Side-chain replacements in a minibinder against a histone deacetylase

The target was a histone deacetylase, possibly a single domain of the full protein. Its site consisted mostly of loops, with aromatic and aliphatic side chains set among charged ones. The binder was a three-helix miniprotein of 63 residues.

Target sequence: MDVKEETIMKSDDILKTTHVWYASYGSNMNPERFYCYIQGGKPEGSTKTEKGCRDHTLPVEVRTLSLPYEAYFAHYADRWGGAPVFIDPNKGDKHSFFVCYLVTMEQYLDVMAQENGLLEVESELSRLVNDQTALLKGLYGKMMNVGTMDGFPIFTFTNPKRPEVESEFPPAIPYLKTILKGLMNQCGLLEEEAADYLLSLEGVSPAYTRSELIELAVDAQEKIK

Starting binder sequence: EIDYTPEEKALMKEARELFTYMFQELGMTAKEVARLAKKLFGGSPLFNLILDVFYDVADEEAR

In silico complex, binder last:
């Protein structure tokens, strides 16, 4: 199903919605990682235990989309030991893969709070929906409304400003493996396709070669352990 | 539009002055400044705030 910007849900309808599509583009594309944000826990390769949502119910549905926002690595996430991924909030020619989870609005806000190290986000919802310049404190403080699917809004979050200077810090191996699992298992990419996707993103080369990324993708597919 | 604490504001101001000094007076590259920032402030709960300031200054210096 293609998503069109012309179907952006209006603010009044957003404030009434029971559910949203949370569109993830990084480690959350892997359900094993994302469900730690829902139910609490420490994902493989991370040093941080996630608090979880107030409502531990797993997502109602999972879908994959391709959207015209470029992904890039920047900043530094201590829990992974390297640069996390963001999307450029300005649309471009390049598409990125998203794994979308149909969750309650409450769950979406609790995930956003955890991602930004905030106690809660619910009190900010009206401001975030009604003011396109509104920001939360944190790395992922820019909420984006990127479409509508099956009558529910599609939300994601990123950094408000893409740095002009390239990142000095590459992404960490466990972080890349987590993303590779999402690309292969949810988005259906072959190992070489997932590796080539990551290689195309700013911040990965030259710290990682194509062959190294393919090896990581193969290793990520191991069924034992 | 973000309501930073007085401590966060003070840190942001000090970081901006430090990074500006590193670029302008010491002639350091963005790569060198970023590596030093991680060495000095890595592991701090405020390190990402410091990196936000770094990127703002580095972008300004690159222009």
């Amino acid at each position: 199903m293609d998503v069109k910007e012309e179907t952006i849900m209006k603010s009044d309808d957003i404030l009434k919605t029971t559910h949203v599509w949370y569109a993830s583009y990084g480690s959350n594309m892997n359900p094993e990682r994302f469900y730690c944000y829902i139910q609490g826990g420490k994902p493989e390769g991370s040093t941080k235990t996630e608090k979880g949502c107030r409502d531990h119910t797993l997502p109602v549905e999972v879908r994959t989309l391709s959207l015209p926002y470029e992904a890039y690595f920047a900043h530094y996430a201590d829990r992974w030991g390297g640069a996390p991924v963001f999307i450029d909030p300005n649309k471009g020619d390049k598409h990125s893969f998203f794994v979308c989870y149909l969750v309650t609005m409450e769950q979406y806000l609790d995930v956003m709070a955890q991602e930004n190290g905030l106690l809660e986000v619910e009190s900010e919802l009206s401001r975030l929906v009604n003011d396109q310049t509104a920001l939360l404190k944190g790395l992922y403080g820019k909420m984006m409304n990127v479409g509508t699917m099956d009558g529910f809004p599609i939300f994601t979050f990123t950094n408000p400003k893409r740095p002009e200077v390239e990142s000095e810090f590459p992404p960490a191996i466990p972080y890349l493996k987590t993303i590779l699992k999402g690309l292969m298992n949810q988005c259906g990419l072959l190992e070489e396709e997932a590796a080539d996707y990551l290689l195309s993103l700013e911040g990965v080369s030259p710290a990682y070669t194509r062959s190294e990324l393919i090896e990581l993708a193969v290793d990520a597919q191991e069924k034992i352990k | 539009e973000i309501d930073y604490t007085p401590e966060e504001k003070a840190l942001m101001k000090e970081a901006r002055e430090l990074f500006t000094y590193m670029f302008q007076e010491l002639g350091m590259t963005a790569k060198e400044v970023a590596r030093l920032a991680k060495k000095l402030f890595g592991g701090s709960p405020l390190f990402n705030l410091i990196l936000d300031v770094f990127y703002d200054v580095a972008d300004e210096e690159a222009r």

At the start, the binder's N-terminal segment lay against target Leu135 to Lys137, and helix 2 met Tyr76, Glu168 and Phe169. Helix 3 ran past target His75, Tyr76, Leu139 and the loop from Lys161 to Val165. All structures and outcomes here were computed, and none was checked by experiment. Replacements always refer to binder residues.

1. Computationally, the binder carrying p.Glu32Gln bound comparably to the starting design. Neither side chain at this helix 2 position made a lasting contact with the target, which probably explains why the lost charge mattered little. The starting design was retained.

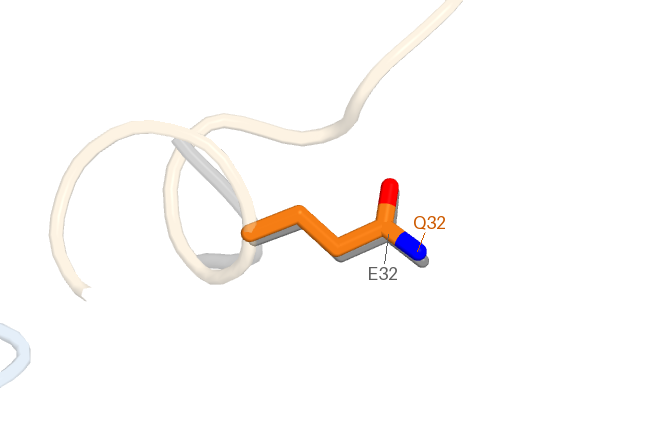
The binder's p.Glu32Gln replacement, with the old side chain gray and the new one orange; target residues, blue in these close-ups, are too distant to appear. The close-ups each come from a single predicted structure, whose polar contacts are dashed; the text follows the consensus of the predictions, so the two can differ.

2. Together, p.Ala34Ser and p.Asp52Ser raised predicted affinity. In helix 2, Ala34 had rested against target Glu168 and Phe169; Ser34 touched Ser167 and Phe169 and hydrogen-bonded to the Glu168 backbone. Binder Tyr55 also gained a hydrogen bond to target Ser167. Position 52 in helix 3 only grazed the target before and after. The new hydrogen bonds may have helped, but neither replacement was tested alone. This became the best design so far.

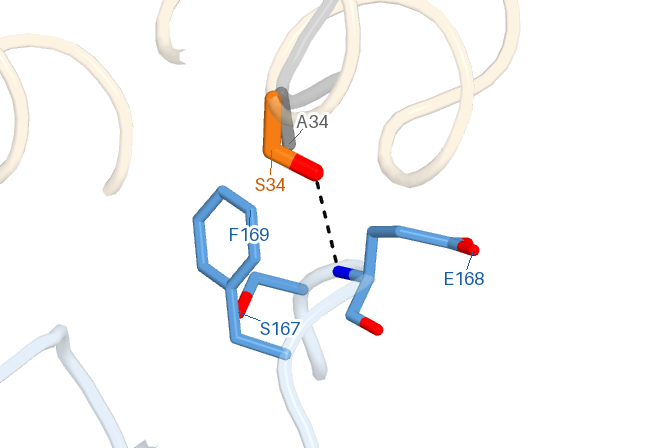
The p.Ala34Ser replacement beside target Ser167, Glu168 and Phe169.

3. Following p.Ile2Arg, p.Asp3Phe and p.Lys31Met, the modelled complex was much less stable than with the best design so far. In the N-terminal loop, Ile2 had covered target Leu135, Leu136 and Lys137, whereas Arg2 held no contact. Phe3 reached Leu136 and Lys137, and Met31 in helix 2 settled against Glu168. Losing the hydrophobic isoleucine was a plausible cause, though not an isolated one. All three were discarded.

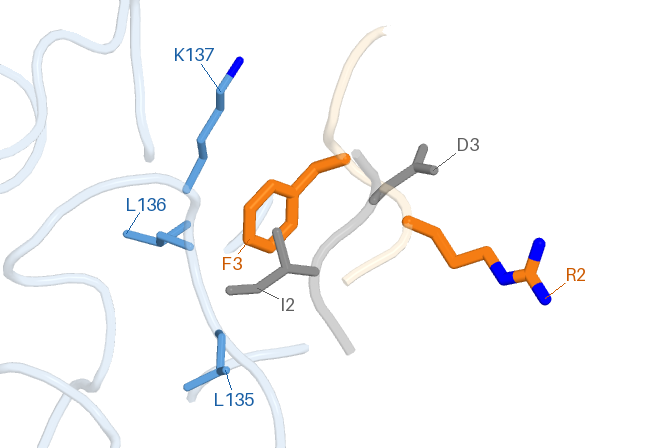
The p.Asp3Phe and p.Ile2Arg replacements with target Leu135, Leu136 and Lys137.

4. The variant with p.Ser34Met and p.Ser52Asp was predicted to be a greatly impaired binder. Met34 lay against target Ser167, Glu168 and Phe169 but lacked the serine's backbone hydrogen bond, and binder Tyr55 lost hold of Ser167. Asp52 remained marginal to the interface. Methionine may have been too bulky, although the restored aspartate could also have contributed. Both serines stayed.

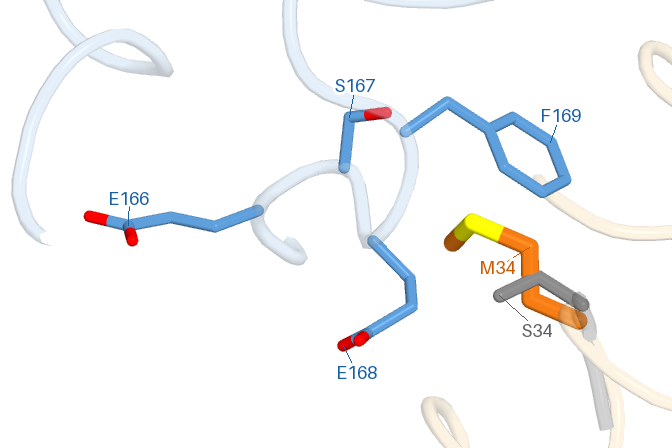
The p.Ser34Met replacement beside target residues Glu166 to Phe169.

5. In the calculations, the binder carrying p.Leu36Glu compared favorably with the best design so far and took its place. Neither residue at this helix 2 position engaged the target consistently. Binder Phe54 gained a contact with target Ser167, but the contacts offered no direct explanation for the improvement.

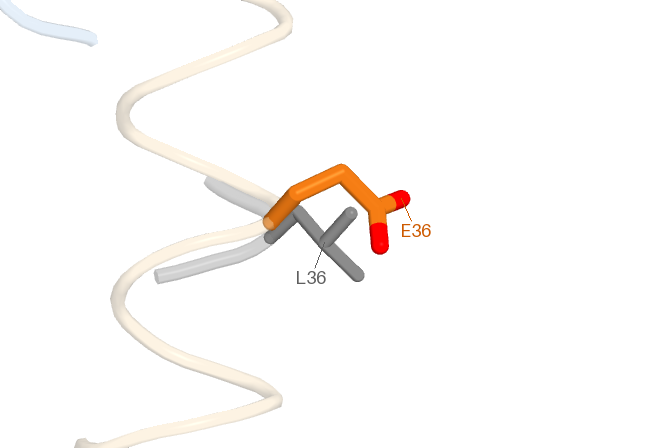
The p.Leu36Glu replacement, with no target residue near enough to draw.

6. The pair p.Asp59Asn and p.Arg63Leu severely compromised predicted affinity. Asp59 in helix 3 had hydrogen-bonded to the backbone of target Glu164 and Val165; Asn59 kept only the Glu164 bond. Leu63 at the C-terminus lost the arginine's salt bridge to Glu164. These polar links apparently mattered more than relief of the like-charge pairings of Asp59 with Glu164 and Arg63 with target Lys161. Neither replacement was kept.

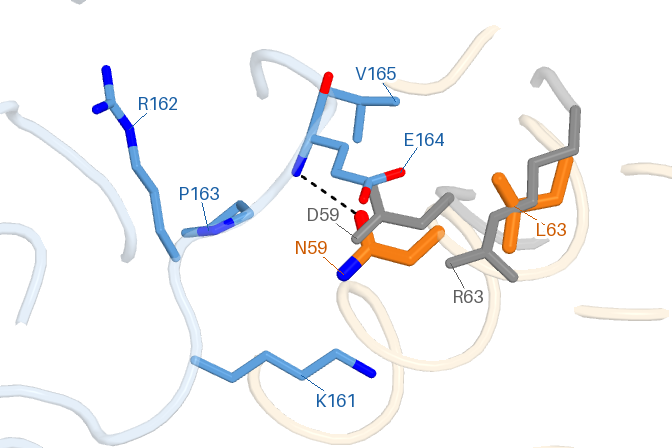
The p.Asp59Asn and p.Arg63Leu replacements along target residues Lys161 to Val165.

7. After p.Ala58Glu, the complex was predicted to be far less stable. Ala58 in helix 3 had sat against target Val165, and the variant could not be placed reliably on the target. A larger, charged side chain probably suited this close hydrophobic contact poorly. Alanine was retained.

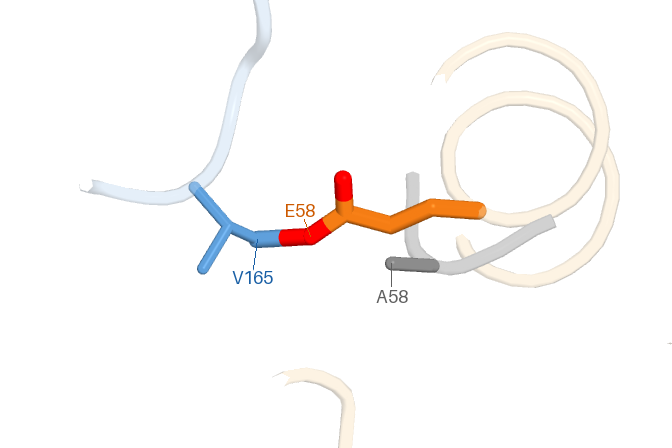
The p.Ala58Glu replacement next to target Val165.

8. For the variant with p.Ile2Gln, p.Tyr4Asp and p.Gly42Arg, the computed verdict was a badly impaired binder. Its position on the target was uncertain. Of the original loop residues, Ile2 had covered target Leu135 to Lys137, while Tyr4 brushed Lys137 and Gly42 brushed Asp78. As in design 3, a polar residue had displaced Ile2, but either other replacement might have done harm too. None was carried forward.

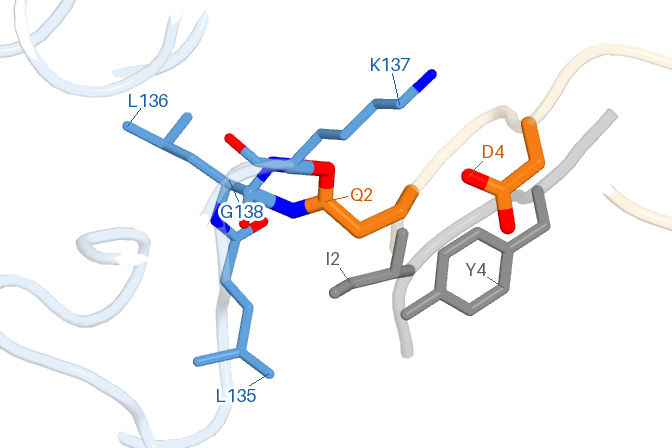
The p.Ile2Gln and p.Tyr4Asp replacements with target residues Leu135 to Gly138.

9. Computationally, the binder carrying p.Ser34Lys bound far less well than the best design so far and was dropped. No dependable binding arrangement emerged. Although target Glu168 offered an opposite charge, lysine was probably too long for the space that serine had occupied beside Ser167 and Phe169.

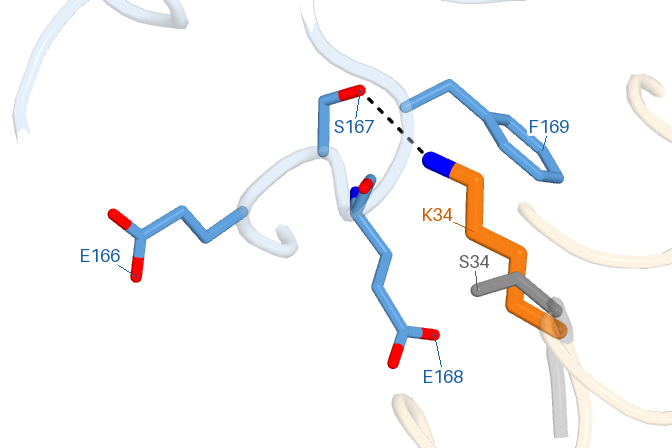
The p.Ser34Lys replacement beside target residues Glu166 to Phe169.

10. The p.Ser34Ile replacement sharply reduced predicted affinity. Ile34 touched target Glu168 and Phe169 but made no backbone hydrogen bond. Binder Leu51 lost Phe169, and Phe54 and Tyr55 lost interactions with Ser167, although Asp59 gained a salt bridge to target Lys161. The branched side chain may have crowded the loop away from helix 3. Ser34 stayed.

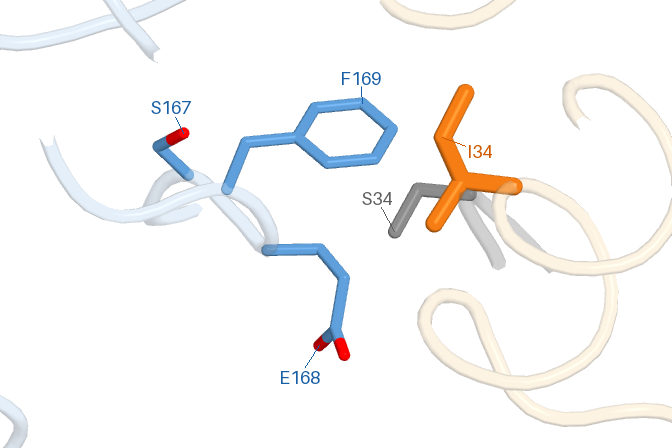
The p.Ser34Ile replacement with target Ser167, Glu168 and Phe169.

11. Following p.Glu1Arg, the modelled complex was less stable. The N-terminal glutamate had skimmed target Thr133, and arginine made only glancing contacts with Arg127 and Thr133 to Leu135. Binder Ser34 and Phe54 both lost Ser167. Repulsion from target Arg127 was conceivable, but such faint contacts did not settle the cause. Glu1 was kept.

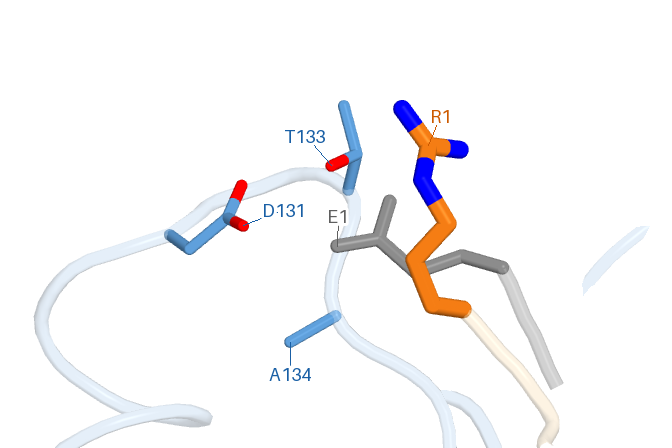
The p.Glu1Arg replacement near target Asp131, Thr133 and Ala134.

12. The p.Leu51Ile variant was computed to be a much weaker binder. Leu51 in helix 3 had fitted against target His75, Tyr76 and Phe169. Ile51 lost Tyr76, and contacts gained elsewhere, including a hydrogen bond from binder Lys38 to that tyrosine, did not compensate. Branching close to the backbone probably fitted this aromatic cluster poorly. The replacement was discarded.

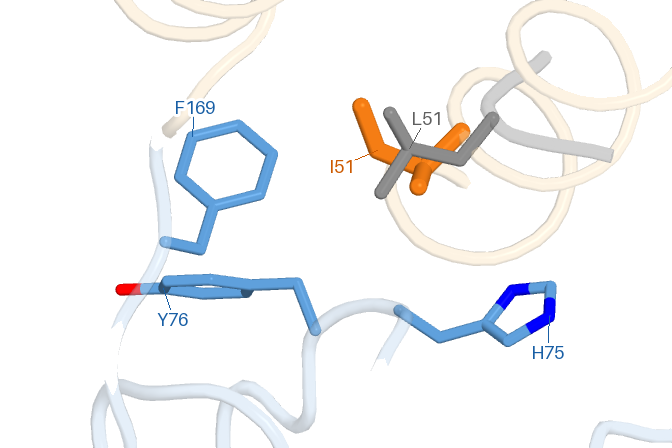
The p.Leu51Ile replacement among target His75, Tyr76 and Phe169.

13. The binder carrying p.Glu1His, p.Ser34Arg and p.Phe47Val was predicted to bind far less well than the best design so far. It could not be positioned with confidence. Arg34 put another large side chain beside target Phe169, while Val47 removed a helix 3 ring that had contacted Tyr76 and Phe169. Either could explain the result, and a role for the peripheral His1 was not excluded. All were dropped.

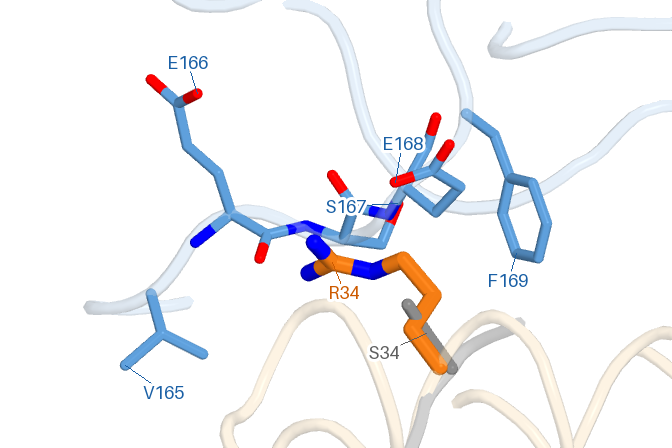
The p.Ser34Arg replacement, laid onto the earlier design's pose, beside target residues Val165 to Phe169.

14. Together, p.Ser34Ala, p.Asn48Tyr and p.Leu51Gln boosted predicted affinity. In helix 3, Asn48 had touched only target Leu139, whereas Tyr48 spread across Lys137, Gly138 and Leu139. Gln51 gave up Phe169 but kept His75 and Tyr76 and hydrogen-bonded to the Tyr76 backbone. The backbone of binder Gly43 also bonded to target Asp78. Ala34 lay against Glu168 and Phe169 without the serine's hydrogen bond, and the binder's links to Ser167 disappeared. The broader aromatic contact and new hydrogen bonds may have outweighed those losses, but the contributions could not be separated. This became the best design so far.

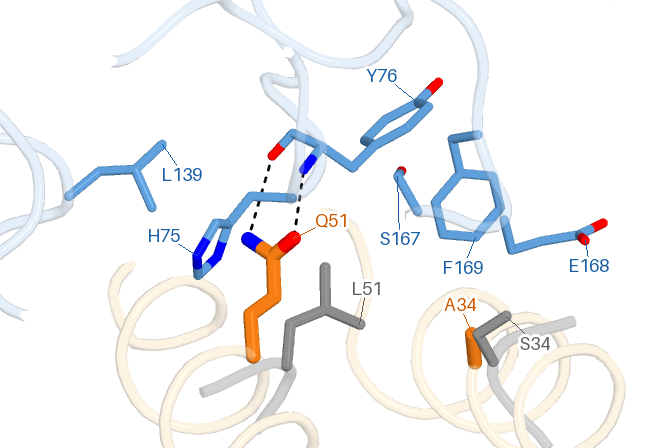
The p.Leu51Gln and p.Ser34Ala replacements with target His75, Tyr76, Leu139 and Ser167 to Phe169.

15. Following p.Lys38Arg and p.Phe47Ile, the modelled complex was much less stable. Arg38 in helix 2 kept the lysine's contacts with target Tyr76 and Phe169 and added a salt bridge to Asp78. However, Ile47 lost the phenylalanine's contact with Tyr76, and binder Lys31 and Arg35 let go of Glu168, breaking the Arg35 salt bridge. As in design 13, removal of the ring was a possible cause but was not isolated. Neither replacement was kept.

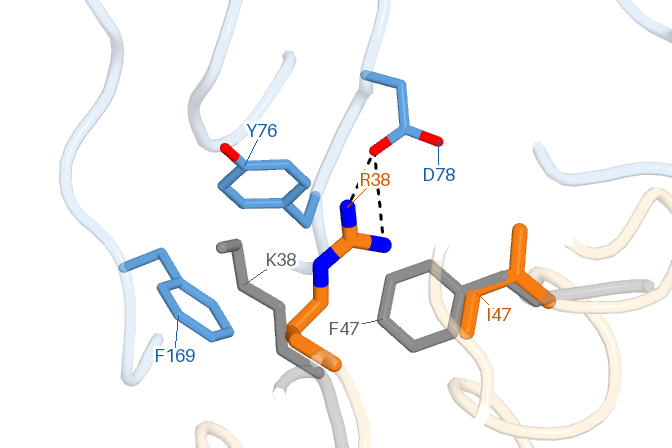
The p.Lys38Arg and p.Phe47Ile replacements with target Tyr76, Asp78 and Phe169.

Design 14 was the best overall, with a confidently modelled interface and far better predicted binding than the start. It differed from the start by p.Leu36Glu, p.Asn48Tyr, p.Leu51Gln and p.Asp52Ser.

Final binder sequence: EIDYTPEEKALMKEARELFTYMFQELGMTAKEVAREAKKLFGGSPLFYLIQSVFYDVADEEAR

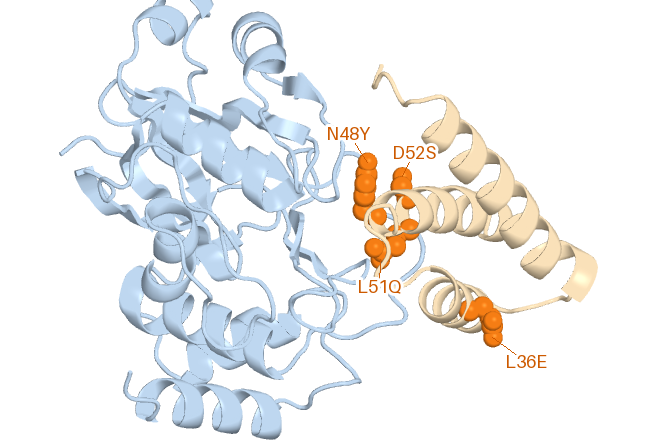
The final complex, with the target pale blue, the binder pale orange and side chains that differ from the start as orange spheres.

For this target, the predictions favored small residues where the binder approached the loop from Val165 to Phe169: alanine or serine at binder position 34, and alanine at 58. Around target His75 and Tyr76, they favored binder Phe47, Tyr55 and a residue at 51 that reached Tyr76, as leucine and glutamine did. The stretch from target Leu135 to Leu139 was best covered by hydrophobic Ile2 and aromatic Tyr48, although Tyr48 and Gln51 were supported only in combination.

The preferred design also paired binder Glu8 with target Lys137, Arg35 with Glu168, Asp56 with Lys161 and Arg63 with Glu164, while Asp59 bonded to the backbone of Glu164 and Val165. Glu36 was favored for reasons that remained unclear. The predictions argued against bulk at 34, glutamate at 58, isoleucine at 51 and arginine at 1. On the weaker evidence of combined replacements, they also disfavored polar residues at 2, losing the ring at 47, and neutralizing both 59 and 63.